Designing a minibinder against HypA

The surface in question takes in strands, neighboring helices and loops of the hydrogenase maturation factor HypA, from Planctomycetota. Each reported effect rests on a computer's assessment of a predicted interface, so structures and outcomes alike are computed, not measured.

Target: MAPDHRPLNTEHLASVCGQNRVMHELAIATELVRQLGKLAAQHGAGRVQELTVTAGAMRGIVPEALEMAFSYAAKGTCADGAVLRLETVQPVARCRQCDTRYNPTGDSFLCPSCGQANAELVAGNDIVLASVTLEDGSPE

Starting binder, 81 residues: QKRKLNISFYLGSGFLFEYDGKLFFPPVDVFSDDPEEHAKEKEELEKEIKEEIKSKSKKELKKIAKKLKKKAEKKRKKFLQ

Computed backbone of the complex, before any changes:
């Protein structure tokens, strides 16, 4: 398989979609703790007090599972006890046919204006660590 | 002293995967602190998925969509019990 001409077949689509398999909350939580540790060190902070994660409502993140996974991953780190806020973002699609913006549902992606199922997602497609509140380590 | 940082560290993304008028948002693991790099990776992955969808029969796409939907529902049920 040439690097710049990789064929896509059913197994490859499943592999690309398998790389986008349902996001495991533990994997997210583990990466959050890693990044929080880096941020705290960069800013001389002793603890993470609070963090906000934003995600589209249709991304399939189970809030309770993410909160539990984060609590486990954060034990014994600077993020131990930090409050995780999950902000759900309403997805916004833009119809490629008529440029109408709308909020797709889990049941339908039809444009309410023209009835086409041909749109791009212009908001609510990312899962983002958007803010972190750090508590400084006081100079002693 | 407390300090709030506004940042953009991406933990994942998703694409529109349409089948029979239904929208599926398969997540993609993307761990990046660079918005430009994140956007490029998303764009390239979206192109690959779109090209693969164009090359698949409707029957094949039905299978893939069902498989992805079942995976998402199974995960949700497991955590909500």
């Amino acid at each position: 398989m040439a690097p710049d001409h990789r064929p896509l077949n059913t197994e490859h689509l499943a592999s690309v979609c398998g790389q986008n398999r349902v996001m495991h909350e533990l994997a997210i939580a583990t990466e959050l703790v890693r990044q929080l540790g880096k941020l705290a060190a960069q800013h001389g902070a002793g603890r993470v007090q609070e963090l906000t994660v934003t995600a589209g409502a249709m991304r399939g993140i189970v809030p309770e599972a993410l909160e539990m996974a984060f609590s486990y991953a954060a034990k014994g780190t600077c993020a131990d006890g930090a409050v995780l806020r999950l902000e759900t973002v309403q997805p916004v699609a833009r119809c490629r046919q008529c440029d109408t913006r709308y909020n797709p549902t889990g049941d339908s992606f039809l444009c309410p204006s023209c009835g086409q199922a041909n749109a791009e997602l212009v908001a609510g497609n990312d899962i983002v660590l958007a803010s972190v509140t750090l508590e400084d380590g006081s100079p002693e | 002293q407390k300090r709030k940082l506004n940042i953009s560290f991406y933990l994942g993304s998703g694409f529109l995967f349409e089948y029979d008028g239904k929208l599926f948002f398969p997540p993609v693991d993307v761990f990046s602190d660079d918005p430009e790099e994140h956007a490029k990776e998303k764009e390239e992955l979206e192109k690959e998925i779109k090209e693969e969808i164009k090359s698949k029969s409707k029957k094949e796409l039905k299978k893939i969509a069902k498989k992805l939907k079942k995976k998402a529902e199974k995960k949700r049920k497991k955590f909500l019990q």

Each step makes replacements in the parent, the best design so far, and is compared with it. The starting binder has no reliable predicted placement on the target, so its contacts are unknown.

1. What does G14->W/F15->D do in the binder's second strand? The variant scores below the parent. It adds bulk at one position and trades a ring for a charge at the next, but finds no dependable placement that would show which matters.

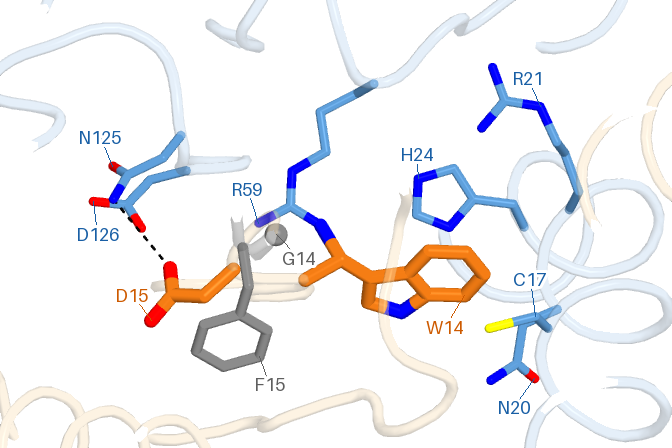
G14->W/F15->D near target R59, N125 and D126, with old side chains gray, new ones orange and target residues blue. Each close-up shows one of several predicted models, with close polar atoms joined by dashes; the description keeps to bonds found in a majority of the models.

2. How does G14->A/E18->R, in the same strand, compare? Predicted affinity falls. With the binder's position still uncertain, the added methyl group and the charge reversal cannot be separated.

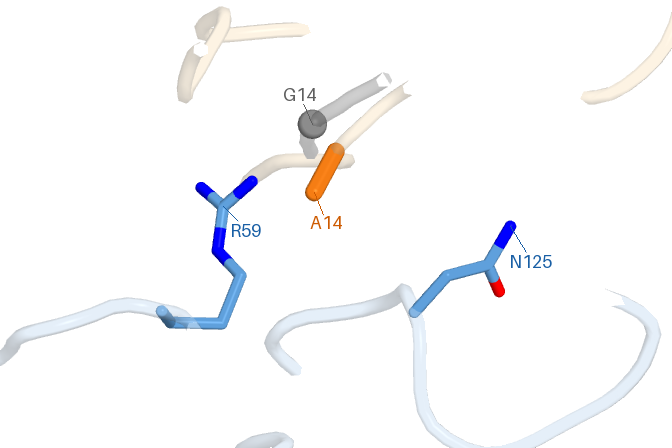
G14->A with target R59 and N125.

3. What follows from K2->R/E48->L, in the first strand and first helix? The design is less likely to bind, by the model. No trustworthy contacts emerge to explain why.

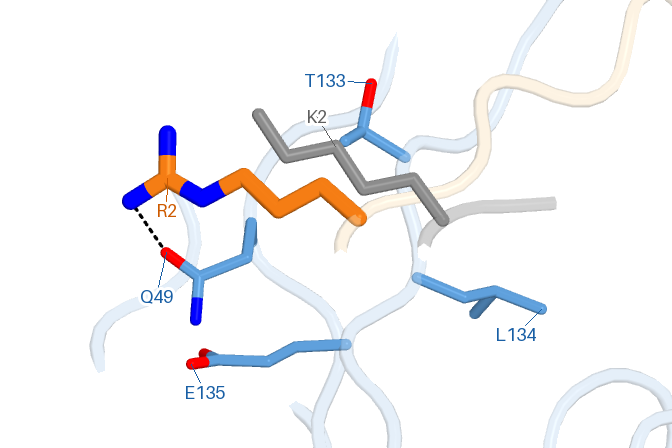
K2->R with target Q49, T133, L134 and E135.

4. How does the second strand take L11->H/G12->A? This is expected to be a weaker binder. Losing a hydrophobic side chain or a flexible glycine could be responsible, but the complex remains undefined.

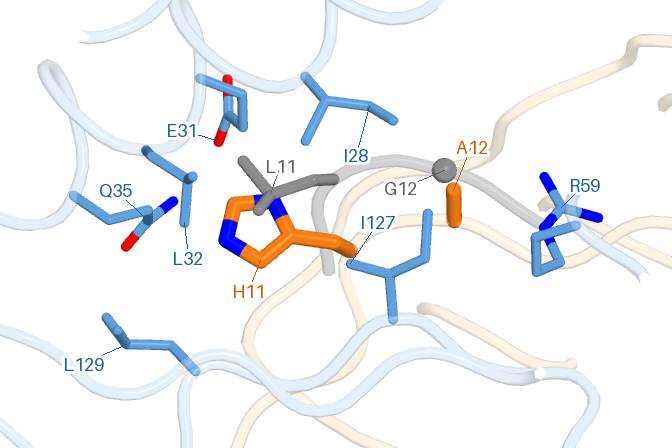
L11->H/G12->A with target E31, L32, I127 and L129.

5. What about L11->D/P26->L, in the second and third strands? The pair is expected to reduce affinity. Aspartate is a poor strand former, which may contribute, though no firm placement supports that inference.

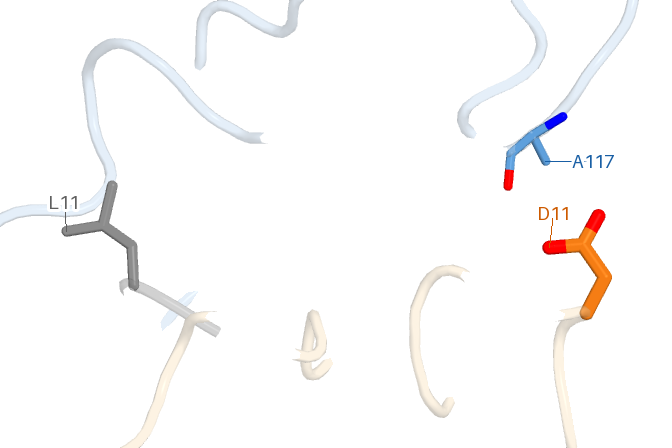
L11->D with target A117, the old binder laid onto the new pose.

6. Where does I7->T/L16->M, in a loop and the second strand, leave the design? It scores below the parent. Both side chains become less hydrophobic, with no clear interface to interpret.

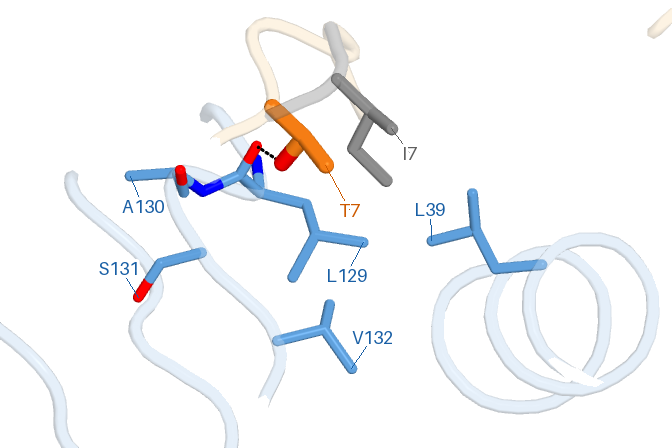
I7->T with target L39, L129, A130 and V132.

7. What happens with L11->E/K75->R, in the second strand and second helix? Predicted affinity falls, and placement stays uncertain. All three polar substitutes for L11 have accompanied a decline, suggesting a hydrophobic preference, although none comes alone.

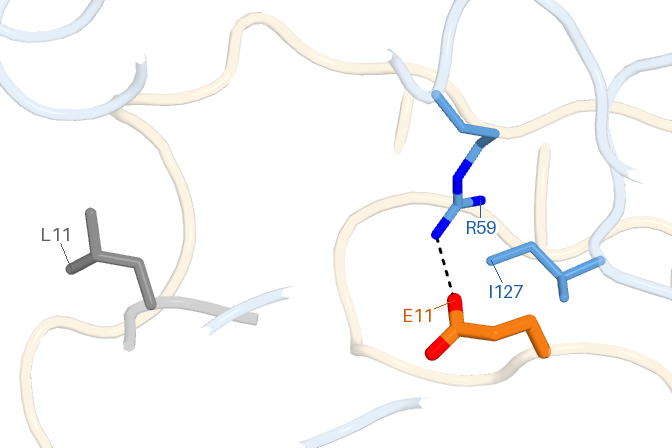
L11->E with target R59 and I127, the old binder laid onto the new pose.

8. What is the effect of F25->H/I64->P, in the third strand and second helix? By the model, binding is less likely. Proline may disrupt the helix, but there are no dependable contacts to judge by.

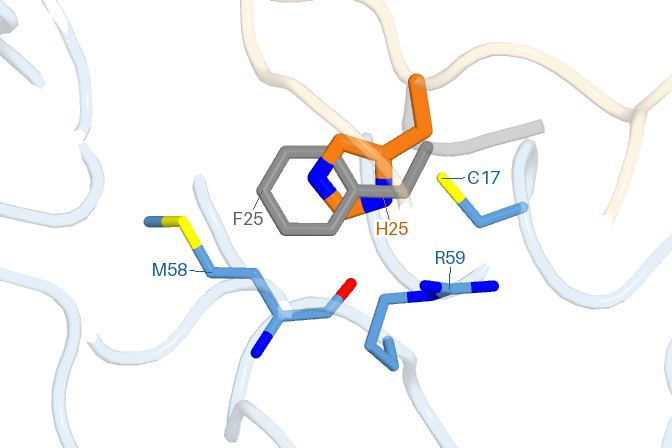
F25->H with target C17, M58 and R59, the old binder laid onto the new pose.

9. How does E18->S/L80->K, in the second strand and second helix, fare? A weaker binder is expected. The net charge grows more positive, but the unsettled complex offers no explanation. The starting design remains the parent.

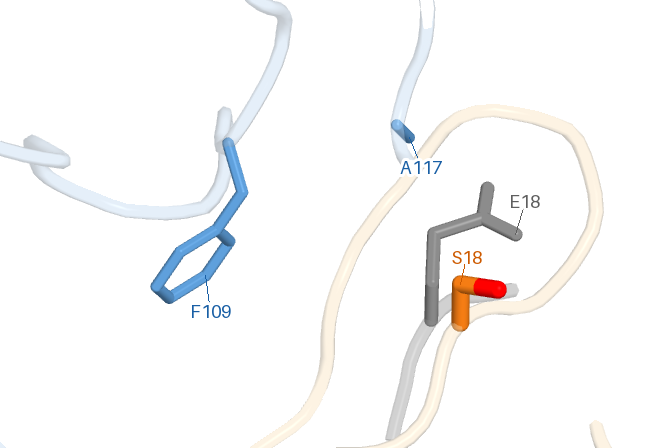
E18->S with target F109 and A117.

10. What comes of S13->T/P26->N, in the second and third strands? The design scores far above the parent and takes its place. It now has a defined position: binder T13 hydrogen-bonds to target N125 and D126, and through its backbone to R59, while binder N26 rests against target V16. Threonine favors strands and asparagine restores the backbone NH that proline lacks, so the pair may steady a sheet that joins the target's. Neither can be credited alone.

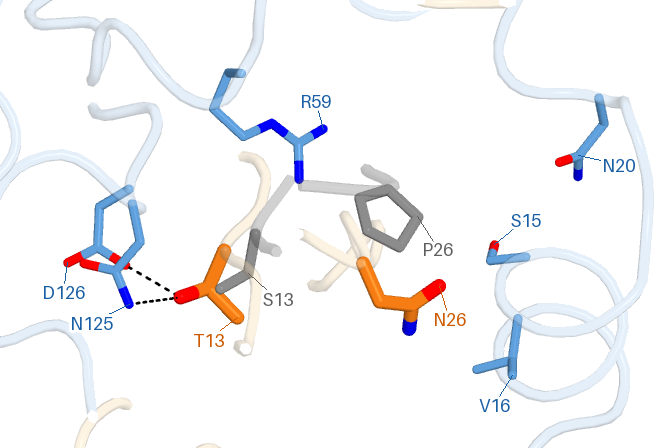
S13->T/P26->N with target V16, R59, N125 and D126.

11. What does L5->I/G14->I do? Binder L5, in the first strand, lies against target H43 and L134 and pairs backbones with V132; G14 bonds to target N125 through its backbone. Predicted affinity falls sharply. I5 keeps the same partners, and I14 adds packing on target M58, R59 and N125. However, the binder shifts, its F25 loses target L121 and N125, and its K75 loses G60. A side chain at 14 plausibly crowds out F25.

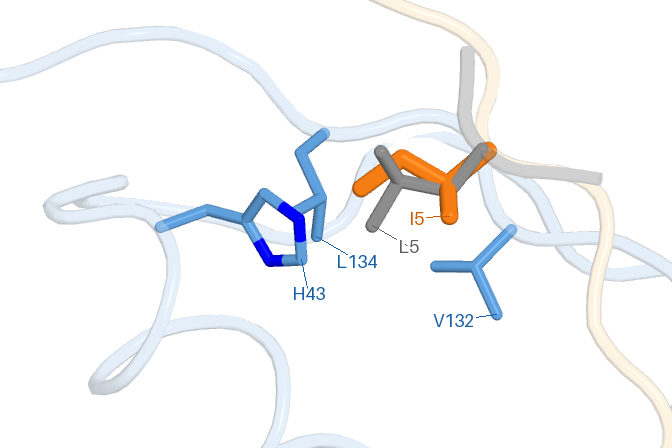
L5->I with target H43, V132 and L134.

12. How does F9->I/F25->Y/E46->R/E48->I compare? In the binder's sheet, F9 touches target Q35 and pairs with L129, while F25 covers M58, R59, L121 and N125. In its first helix, E46 forms a salt bridge with target R96 and E48 grazes L8. A much weaker binder is expected. I9, Y25 and I48 all add contacts, but R46 puts a positive charge beside target R96, and binder H38 loses its hydrogen bond to D126. Repulsion is a plausible, unisolated cause.

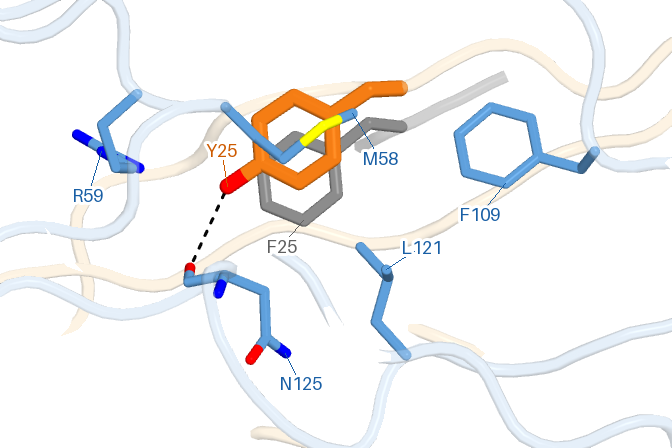
F25->Y with target M58, R59, L121 and N125.

13. What about Q1->A/R3->K/Y10->E/E52->R? At the binder's N-terminus, Q1 touches target D136, and R3 contacts H43, pairs with L134 and forms a salt bridge with D136. Binder Y10 lies on target D126 and V128, while helical E52 skims L13 and C17. The set is expected to reduce affinity. A1 and K3 keep only backbone bonds, R52 makes little contact, and E10 sits near the like-charged D126. The binder shifts, and its H38 and K42 both lose D126, probably a poor neighbor for another acid.

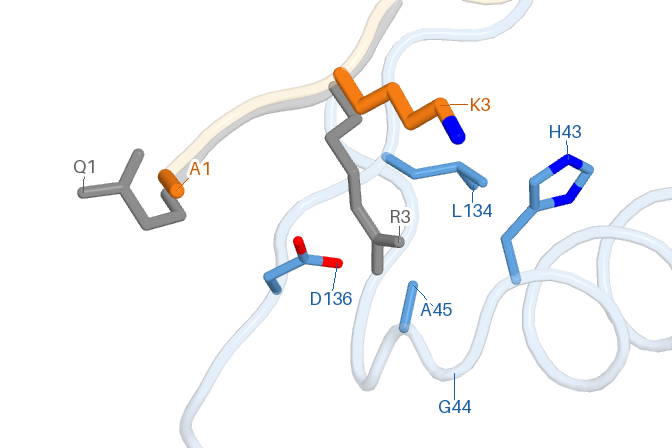
R3->K/Q1->A with target H43, L134 and D136.

14. What follows from R3->W/G21->N/K22->Q/F31->I? Binder R3 holds target H43, L134 and D136; G21, in a loop, and K22 only brush the area around target A117; F31, in the third strand, lies on target E31. Predicted affinity rises, and this becomes the parent. W3 gives up the salt bridge but spreads over target H43, A45 and L134 to D136. N21 and Q22 remain peripheral, I31 keeps E31, and binder N26 gains a hydrogen bond to the target V16 backbone. Broader packing may help, but credit is shared.

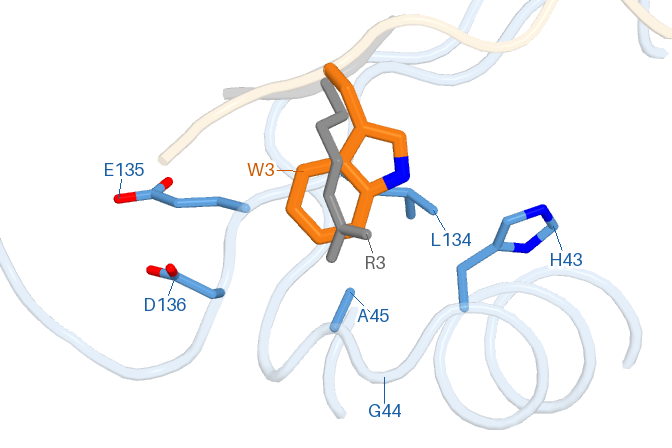
R3->W with target H43, A45, L134, E135 and D136.

15. What happens with W3->R/L23->A? Binder W3 covers that patch around target H43, and L23, in the third strand, touches target F109 and A117. The design is more likely to bind, by the model, and is carried forward. R3 regains its hydrogen bond to the H43 backbone, and A23 still meets F109. Binder E18 and N21 now bond to the backbone of target A119 and A117, respectively, and F17 reaches C17. The smaller alanine may let these segments close in; tryptophan at 3 is evidently dispensable.

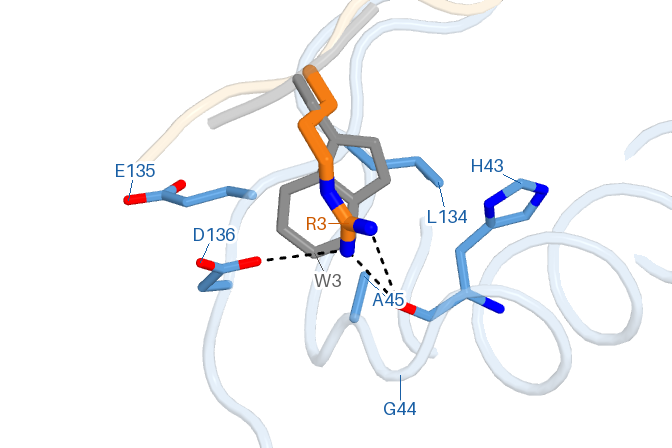
W3->R with target H43, A45, L134 and D136.

16. How does F9->I/T13->S/H38->R/K56->I fare? Binder F9 lies against target E31, Q35 and L129; T13 and the first helix's H38 both hydrogen-bond to D126; loop residue K56 has no lasting contact. The variant scores far below the parent. S13 keeps its bonds and I56 stays clear, but I9 exchanges E31 for L39, and R38 leaves D126 to pair with E31, near the positive R34. Binder E18 also loses target A117 and A119. New salt bridges apparently fail to offset these losses.

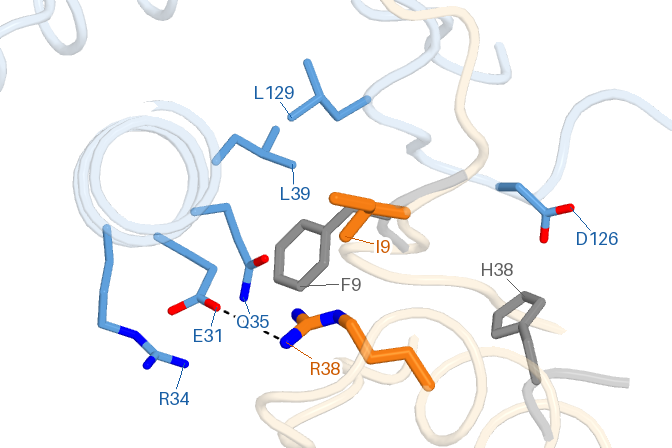
F9->I/H38->R with target E31, R34, Q35, D126 and L129.

17. Where does L5->I/N21->G/K56->H/K69->N leave the design? Binder L5 sits on target H43 and L134, N21 bonds to the A117 backbone, and K56 and the second helix's K69 have no regular partner. Binding is much less likely, by the model. I5 keeps its contacts, H56 reaches target L13 and N69 stays free. G21 loses the A117 bond, binder E18 loses A119, and I49 and E52 leave target C17. A looser hold on these loops may explain the drop, though I5 has now appeared in two large declines.

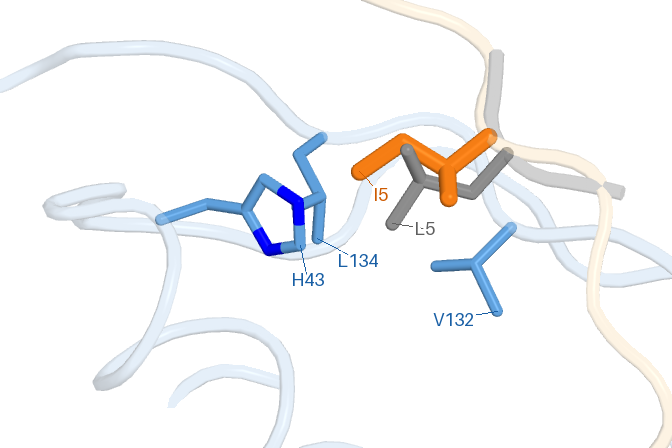
L5->I with target H43, V132 and L134.

18. What is the effect of S8->I/Y10->F/E60->R/I64->R? Binder S8, in a loop, grazes target V128 and L129, and Y10 lies on D126 and V128. In the second helix, E60 has no persistent contact and I64 rests on target C17. Predicted affinity falls steeply. I8, F10 and R60 change little locally, but R64 leaves C17 and only brushes N20. Binder F17 also loses C17, and E18 and N21 lose their bonds to A119 and A117. A charge in place of the hydrophobic I64 is a reasonable suspect.

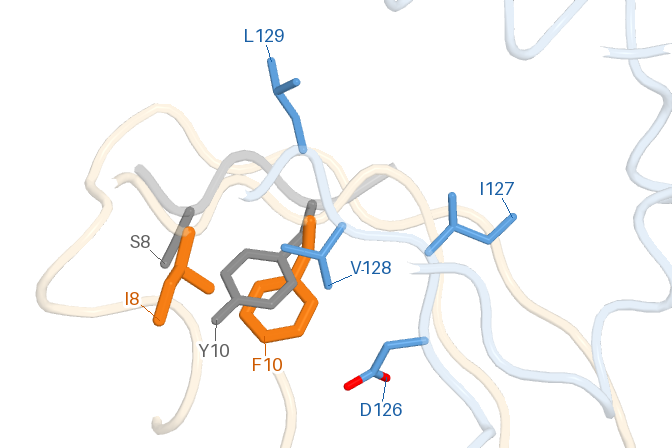
Y10->F/S8->I with target D126, I127, V128 and L129.

The best design is that of step 15, which scores far above the start and has a confidently predicted interface. It carries S13->T/G21->N/K22->Q/L23->A/P26->N/F31->I.

Final binder: QKRKLNISFYLGTGFLFEYDNQAFFNPVDVISDDPEEHAKEKEELEKEIKEEIKSKSKKELKKIAKKLKKKAEKKRKKFLQ

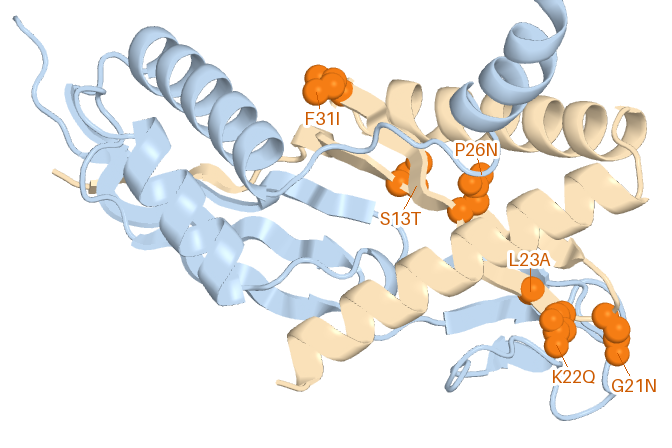
The final complex, with the target pale blue, the binder pale orange and side chains that differ from the start as orange spheres.

The predictions favor a binder that pairs its backbone along target N125 to D136, using positions 1, 3, 5, 7, 9, 11, 12 and 14. They favor hydrophobic L5, I7, F9 and L11 along this stretch, arginine or tryptophan at 3 against target H43, and glycine at 14, leaving room for F25 on target M58, R59, L121 and N125.

Around that core, the favored design surrounds target D126 with T13, H38 and K42, and offers acidic D29 and E46 to target R59 and R96. It has a small residue at 23 beside target F109, polar E18, N21 and N26 for the target's loop backbones, and hydrophobic F17, I49 and I64 around target C17.

The predictions argue against an acid at 10, arginine at 38, 46 or 64, bulk at 14, polar residues at 11, and isoleucine at 5 or 9. Since replacements always come in groups, each of these preferences is an inference.